Edits to a minibinder against plasmid maintenance system killer protein

Target, the bacterial plasmid maintenance system killer protein: MIINFKCKETEKVFKGEHSKKFSPDVAKTGKRKLDMLHASYKEQDLRVPPANRFEKLQGDLKGFYSIRINDQFRLIFQFRDGNAYNAYIDDYHK

Starting binder: QYEDFEEYAEEYLGYEATAEEIRHYISRMELSLEKGDTDRANYWIFQMEVLIYAGRGKELSDERRELLEEGAGAIARLLAKLEEQQ

This is the structural model for those sequences.
Amino acid sequence: MIINFKCKETEKVFKGEHSKKFSPDVAKTGKRKLDMLHASYKEQDLRVPPANRFEKLQGDLKGFYSIRINDQFRLIFQFRDGNAYNAYIDDYHK
Amino acid sequence: QYEDFEEYAEEYLGYEATAEEIRHYISRMELSLEKGDTDRANYWIFQMEVLIYAGRGKELSDERRELLEEGAGAIARLLAKLEEQQ
Repeated sequence: MIINFKCKETEKVFKGEHSKKFSPDVAKTGKRKLDMLHASYKEQDLRVPPANRFEKLQGDLKGFYSIRINDQFRLIFQFRDGNAYNAYIDDYHK
Repeated sequence: QYEDFEEYAEEYLGYEATAEEIRHYISRMELSLEKGDTDRANYWIFQMEVLIYAGRGKELSDERRELLEEGAGAIARLLAKLEEQQ
């Protein structure tokens, strides 16, 4: 289950509320990925579908994971003991 | 509940789930019902429905076909139990 968010705009997306930061298309797909994260019991649950591009992050984001929203945005989070922490949508493409 | 079934199914087009992945989905559906977590149960049922749809009309191994049929049977059982609670 998602326990908390790093970003208020991401929390709005999860609640189905309007976000000024994310386009309607990003918010729609983002909510779908957030629902998937919220339903997950283990990080392994997020390896399917492969379109998630499930990844363990490194460097400054060591201990975080990501799954793909589209070519530009990813959902980034920590996951332990069946719970997700510090979830946020971010631009992963420059 | 999930309005965009076809959009969900799009991420599975061309995807061939392994027997391990199919068994994993069945396990998640059953676990969610055992815990009484209706929201998670409905999510995993929906995902199994998407997986079955993505495999529709494809040439599947007998093992994979049997597992998808087992998943469909599990969906029917779980939906019947959920409806009895209304």

All structures and binding effects described here are computed predictions, with no laboratory measurement behind them.

1. E21A/R40M is applied to the starting binder, the first baseline. E21, in helix 2, grazes target V48, while R40, in helix 3, lies against target M1, A39 and Y41. Predicted binding under these edits is impaired. A21 has no lasting contact, and M40 keeps only target A39. Binder S32 and K35 also lose target Y41, and binder W44 loses its backbone hydrogen bond to target A39, suggesting that arginine helps seat this patch.

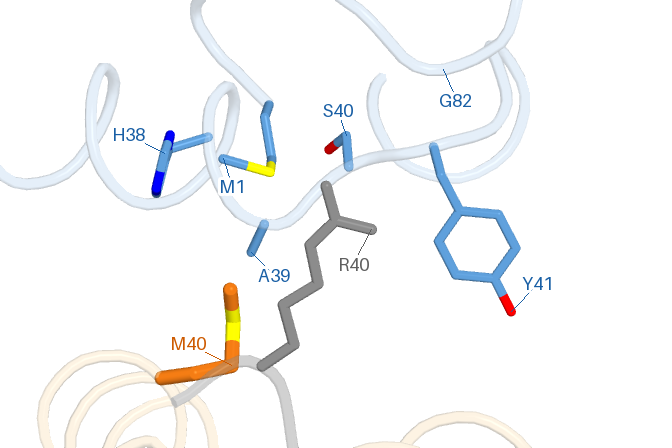
R40M, with the old side chain gray, the new one orange, and target residues including M1, A39 and Y41 blue. These views use one predicted model apiece and draw its polar contacts as dashes; the discussion ignores those that don't recur across predictions.

2. K35R/R40E edits two binder residues that touch target Y41, from helices 2 and 3. Versus the baseline, the design is predicted to bind far worse. It cannot be placed reliably on the target. Charge reversal at position 40 is a likelier cause than the conservative K35R, though neither is tested alone.

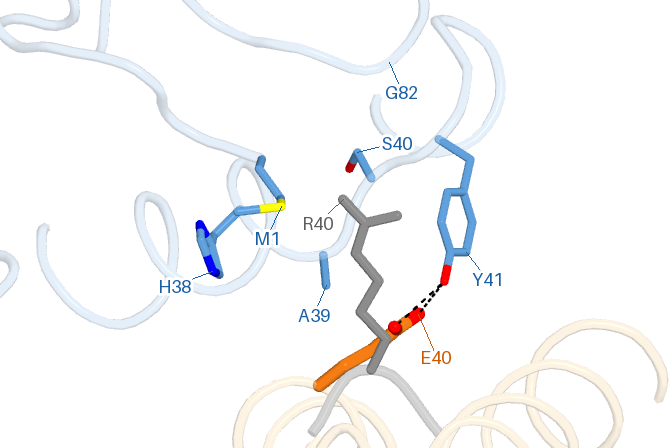
R40E beside target M1, A39 and Y41.

3. S32W/W44I replaces S32, which hydrogen bonds to target Y41, and W44, which bonds to the backbone of target A39 and touches target D45. The modelled hold on the target is much looser. No dependable pose emerges. Isoleucine cannot donate the indole's hydrogen bond, and tryptophan may be too bulky for the serine's place.

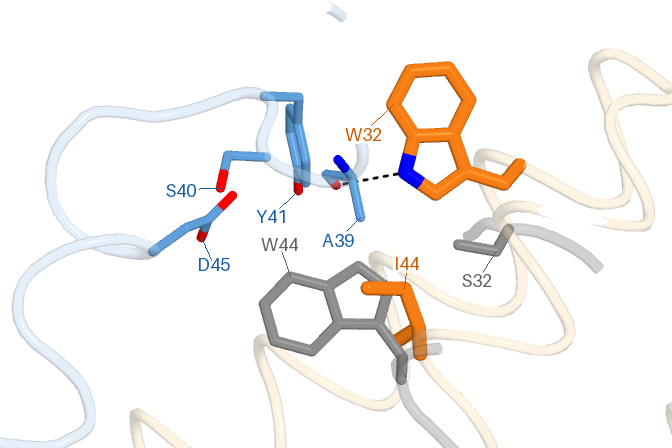
S32W and W44I with target A39, Y41 and D45.

4. Y12F/W44A edits Y12, which rests on target V48 and P49 from helix 1, and W44, the partner of target A39 and D45. Scoring the pair suggests poorer predicted binding. F12 keeps both contacts while A44 makes no steady one, so the missing indole is the likelier cost. New contacts from binder Y8, R28 and Y43 do not compensate.

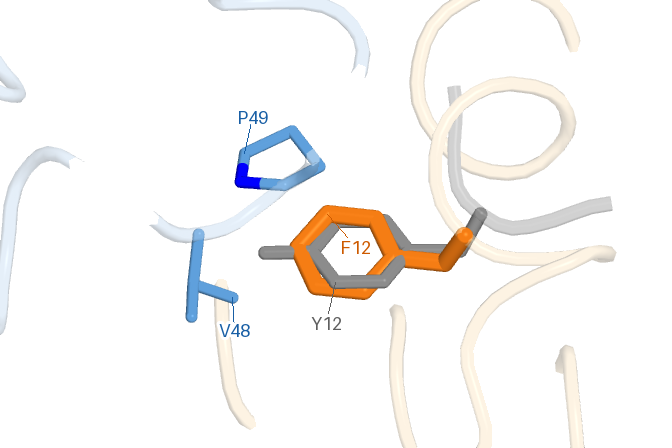
Y12F beside target V48 and P49.

5. E11Q/R40L changes E11, which forms salt bridges from helix 1 to target R32 and K33 and touches target P49 and A51, along with R40 at target M1, A39 and Y41. Predicted binding is severely impaired. The binder's placement becomes uncertain. Neutralizing a carboxylate that serves two basic residues may compound the loss of R40.

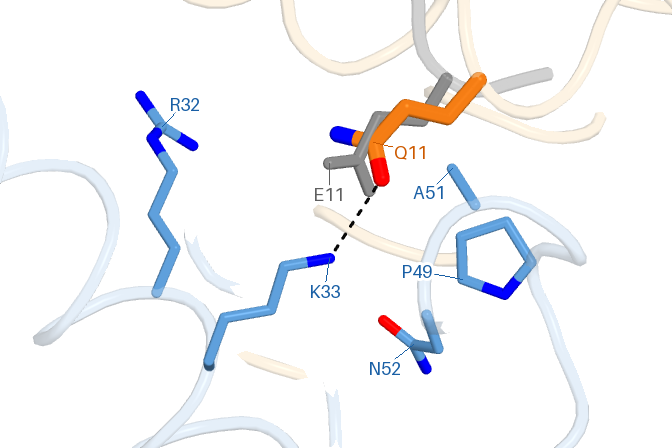
E11Q among target R32, K33, P49 and A51.

6. Y12K/S32E puts charges in place of the ring on target V48 and P49 and the hydroxyl bonded to target Y41. Versus the baseline, it is expected to bind far worse. There is no reliable complex to inspect, but lysine plausibly suits the nonpolar patch poorly, and glutamate may not fit where serine does.

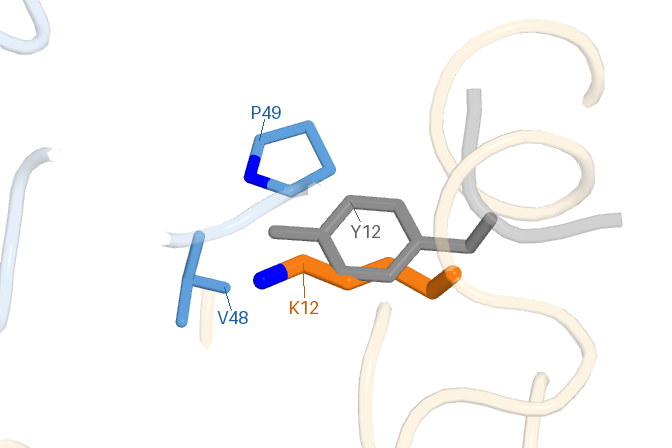
Y12K with target V48 and P49.

7. H24K/R40W replaces H24, hydrogen bonded from helix 2 to target D45, and R40, against target M1, A39 and Y41. The computed hold is looser. K24 forms a salt bridge with target D45 and W40 meets target H38 and A39, but binder L31, S32 and K35 all lose target Y41. That loss probably outweighs the new charge pair.

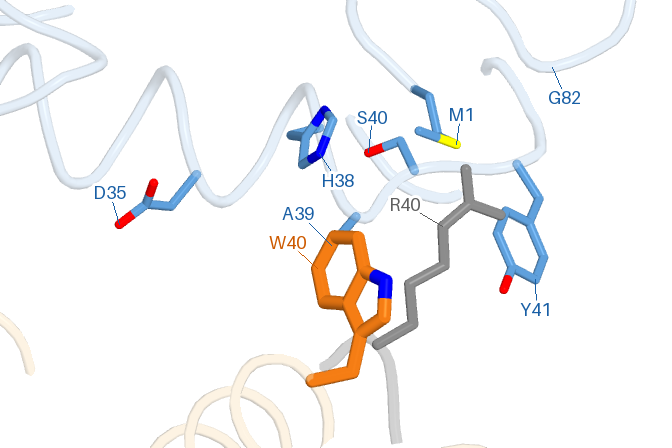
R40W near target H38, A39 and Y41.

8. Y8F/Y43F removes the hydroxyls of Y8, which touches target R32, and Y43, which covers target M36 and A39. Modelling suggests essentially unchanged binding, and the edits are not kept. Both rings retain their partners, and F43 adds target D35, while binder E11 and Y15 lose some packing. The rings appear to matter more than their hydroxyls.

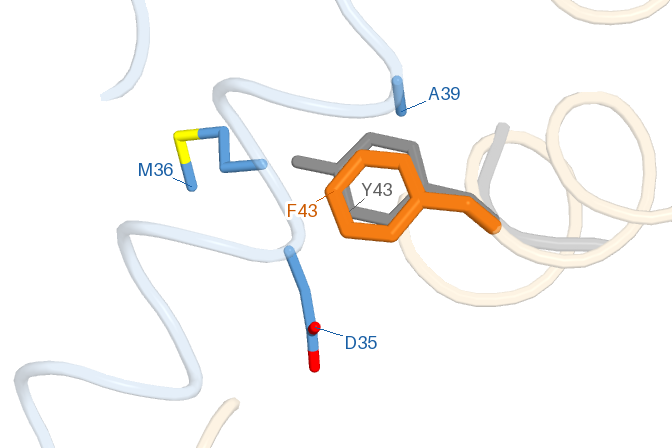
Y43F beside target D35, M36 and A39.

9. E11H/R40A swaps the glutamate bridging target R32 and K33 and truncates the arginine on target M1, A39 and Y41. Binding under these edits is predicted to be greatly impaired. No trustworthy arrangement is found. A mostly neutral histidine presumably cannot replace the salt bridges, and alanine lacks arginine's reach.

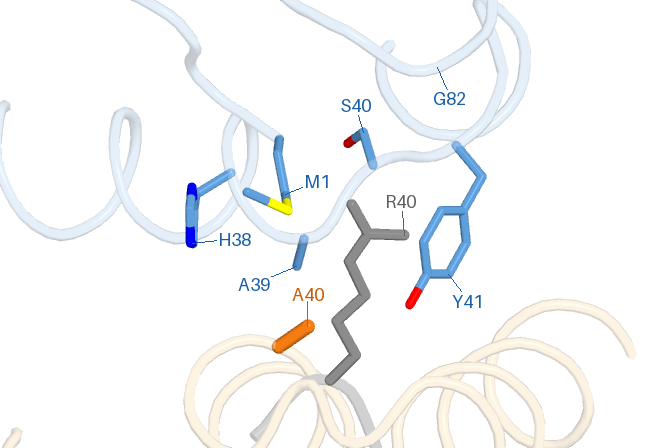
R40A with target M1, A39 and Y41.

10. D4E/E11K lengthens D4, which pairs with target K28, and reverses the charge facing target R32 and K33. Versus the baseline, it is predicted to bind far worse. The pose is unresolved. Since D4E preserves charge, repulsion between binder K11 and the basic target residues is the likelier explanation.

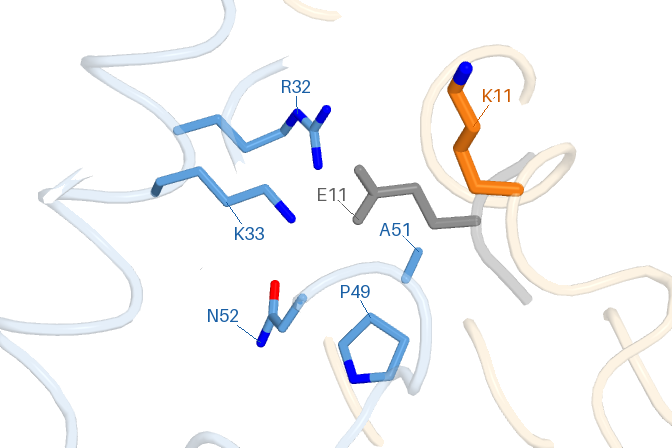
E11K laid onto the earlier design's pose, near target R32 and K33.

11. Y2R/E21V edits Y2, which has no stable target contact, and E21, which only brushes target V48. The predicted hold is tighter, and this design becomes the baseline. V21 sits against target V48, while R2 stays unengaged. A nonpolar side chain probably suits the target valine better than a carboxylate, although Y2R may contribute.

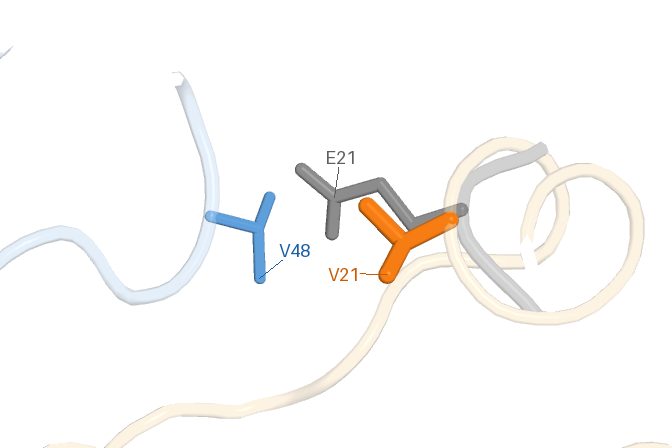
E21V beside target V48.

12. E3L/Y12R replaces E3, in marginal contact with target K28, and Y12, on target V48 and P49. Scoring suggests much poorer predicted binding. The binder shifts, L3 has no steady partner, and R12 lies close to target R32. Binder E7 loses its salt bridge to that arginine and binder Y8 loses contacts, despite gains at binder V21 and H24. Repulsion and the missing ring could both be responsible.

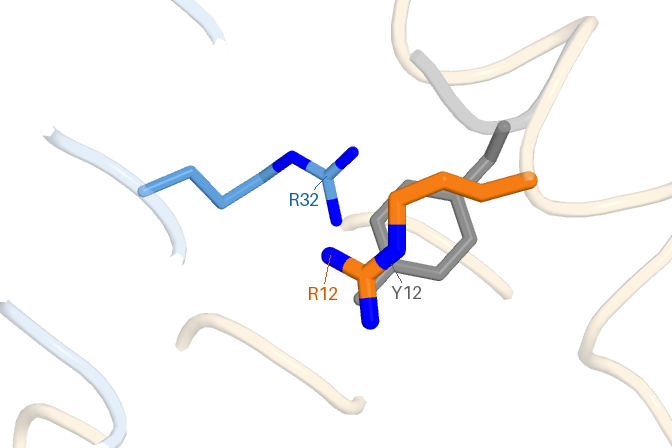
Y12R near target R32, with the old binder laid onto the new pose.

13. H24S/K35M changes the histidine bonded to target D45 and the lysine lying on target Y41. Predicted binding is roughly preserved, and the baseline stays. S24 loses its partner, M35 still meets target Y41, and binder Y8 and Y12 shed some contacts. Neither the histidine's hydrogen bond nor the lysine's charge seems essential.

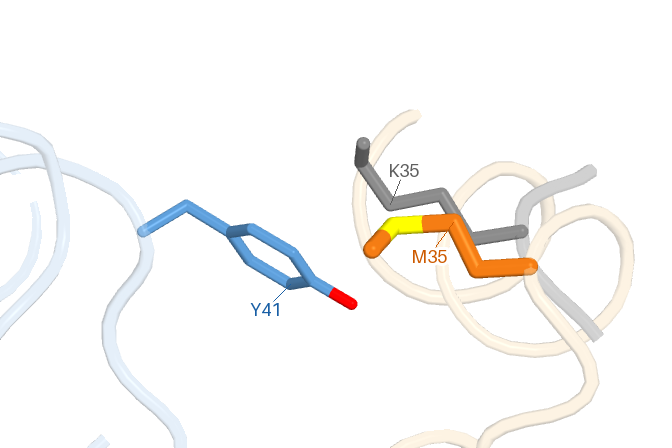
K35M beside target Y41.

14. E7Q/R28Y edits E7, salt bridged to target K28 and R32, and R28, which pairs with target D45 and touches target Y41 from helix 2. Versus the baseline, it is predicted to bind about equally well and is not kept. Q7 still leans on target R32, while Y28 contacts target Y41 and hydrogen bonds to target D45. These salt bridges appear replaceable by neutral contacts.

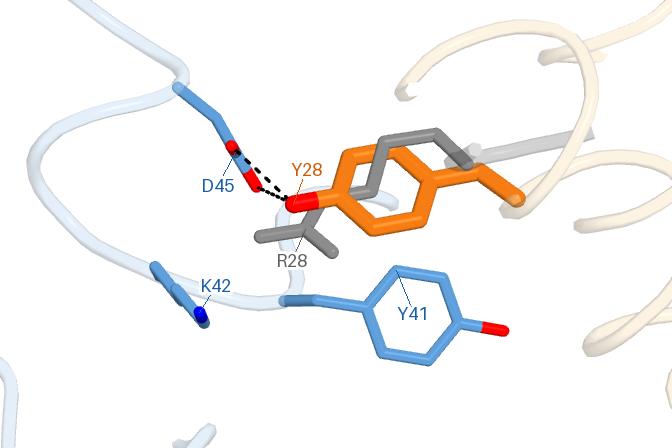
R28Y with target Y41, K42 and D45.

15. R40H/Y43R alters helix 3, where R40 touches target M1, A39 and Y41, and Y43 touches target D35, M36 and A39. The modelled hold is much looser. H40 bonds to the backbone of target H38, and R43 forms a salt bridge and a backbone hydrogen bond with target D35. These gains do not explain the drop, though the two positions' lost contacts with target M1 and M36 may matter.

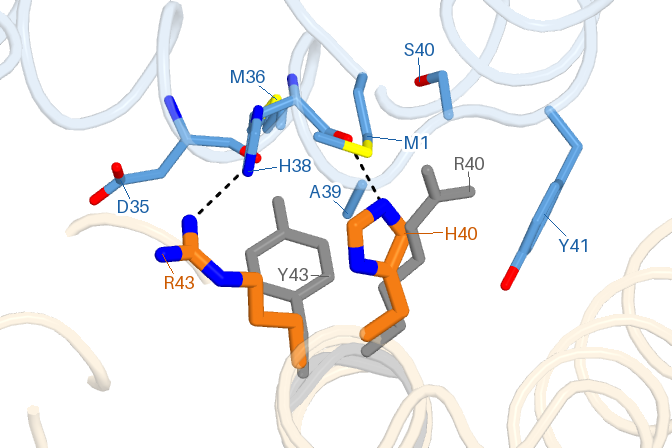
R40H and Y43R among target M1, D35, M36, H38, A39 and Y41.

16. E7A/R28H removes the salt bridges from E7 to target K28 and R32 and from R28 to target D45. Modelling suggests better binding, making this the baseline. A7 touches target R32, and H28 lies against target Y41 and D45, hydrogen bonding to the latter. Binder H24, Y25 and K35 lose contacts. The new contacts resemble those of design 14, so they leave the gain unexplained.

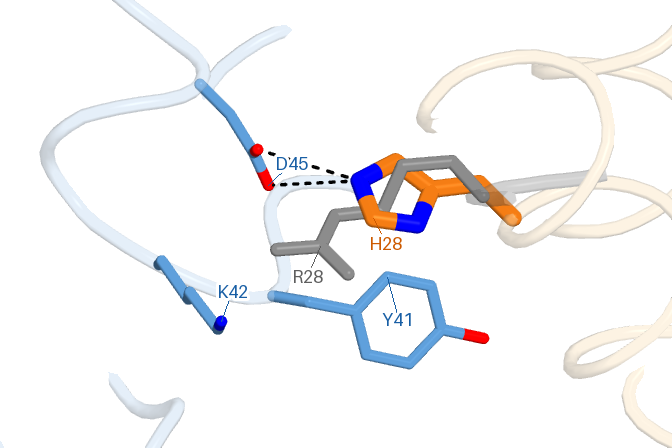
R28H with target Y41, K42 and D45.

17. H24T/G73R edits H24, now without a steady target contact, and G73 in helix 4, also without one. Predicted binding is improved, and both edits join the baseline. T24 only grazes target D45, and R73 finds no lasting partner, so contacts offer little explanation. Replacing glycine may stabilize helix 4, but that edit is not isolated.

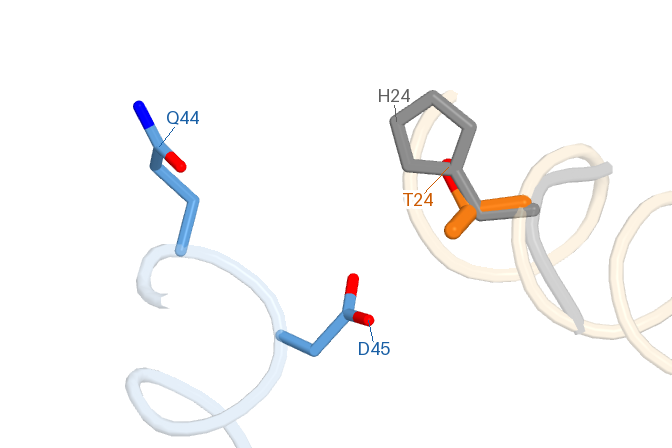
H24T near target Q44 and D45.

18. Y8D/R40M replaces Y8, which touches target R32 and M36 and bonds to that arginine's backbone, and R40, now on target A39 and Y41. Versus the baseline, it is expected to bind far worse. D8 makes only a salt bridge with target R32, and M40 keeps only target A39. The charge pair seems a poor substitute for the ring, with R40M probably adding to the cost.

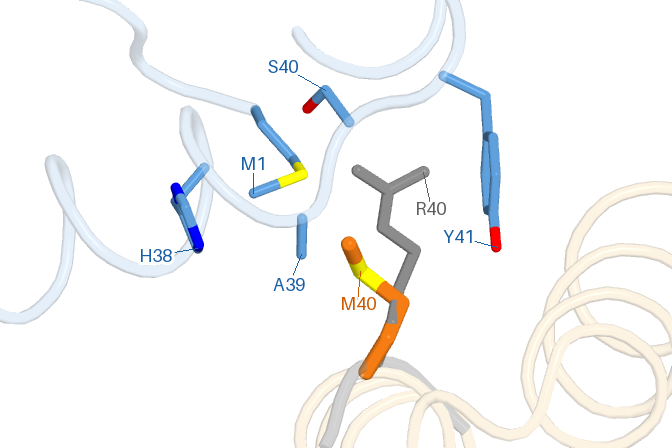
R40M near target H38, A39 and Y41.

19. L31R/D39S changes L31, which lies on target Y41 from helix 2, and D39, which has no regular target contact. The predicted hold is neither clearly tighter nor looser, and the baseline stays. R31 still meets target Y41, perhaps through its aliphatic stem, and S39 remains unengaged.

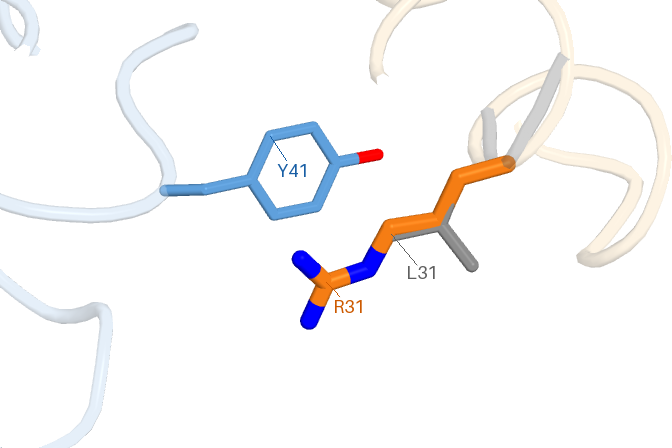
L31R beside target Y41.

Design 17 is the best overall. It carries Y2R/E7A/E21V/H24T/R28H/G73R, has a confidently modelled interface, and is predicted to bind far better than the start.

Final binder: QREDFEAYAEEYLGYEATAEVIRTYISHMELSLEKGDTDRANYWIFQMEVLIYAGRGKELSDERRELLEEGARAIARLLAKLEEQQ

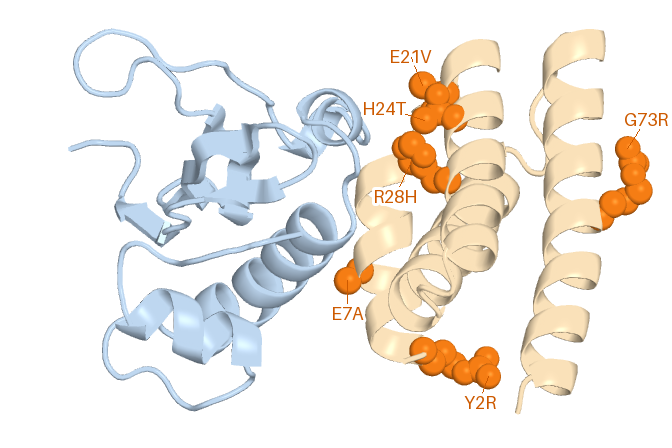
The final complex, with the target pale blue, the binder pale orange, and side chains that differ from the start as orange spheres.

The predictions favor a binder with one acidic anchor among aromatic and nonpolar contacts, although paired edits make each position's role an inference. In binder helix 1, they favor E11 facing target R32 and K33, a ring at position 8 against target R32 and M36, and another at 12 against target V48 and P49. Binder Y15 and a small nonpolar residue at 21 add cover for target V48.

In helices 2 and 3, the predictions favor surrounding target Y41 with binder H28, a small hydrogen bonding S32, R40, and a side chain with aliphatic reach at 31. Binder Y43, or phenylalanine there, covers target M36 and A39, and binder W44 bonds to the backbone of target A39. Salt bridges from binder positions 7 and 28 appear dispensable.

The predictions disfavor neutralizing or reversing binder E11, putting charges in place of the rings at 8, 12 or 43, enlarging S32, and replacing R40 or W44. In these models, a new salt bridge does not make up for lost packing.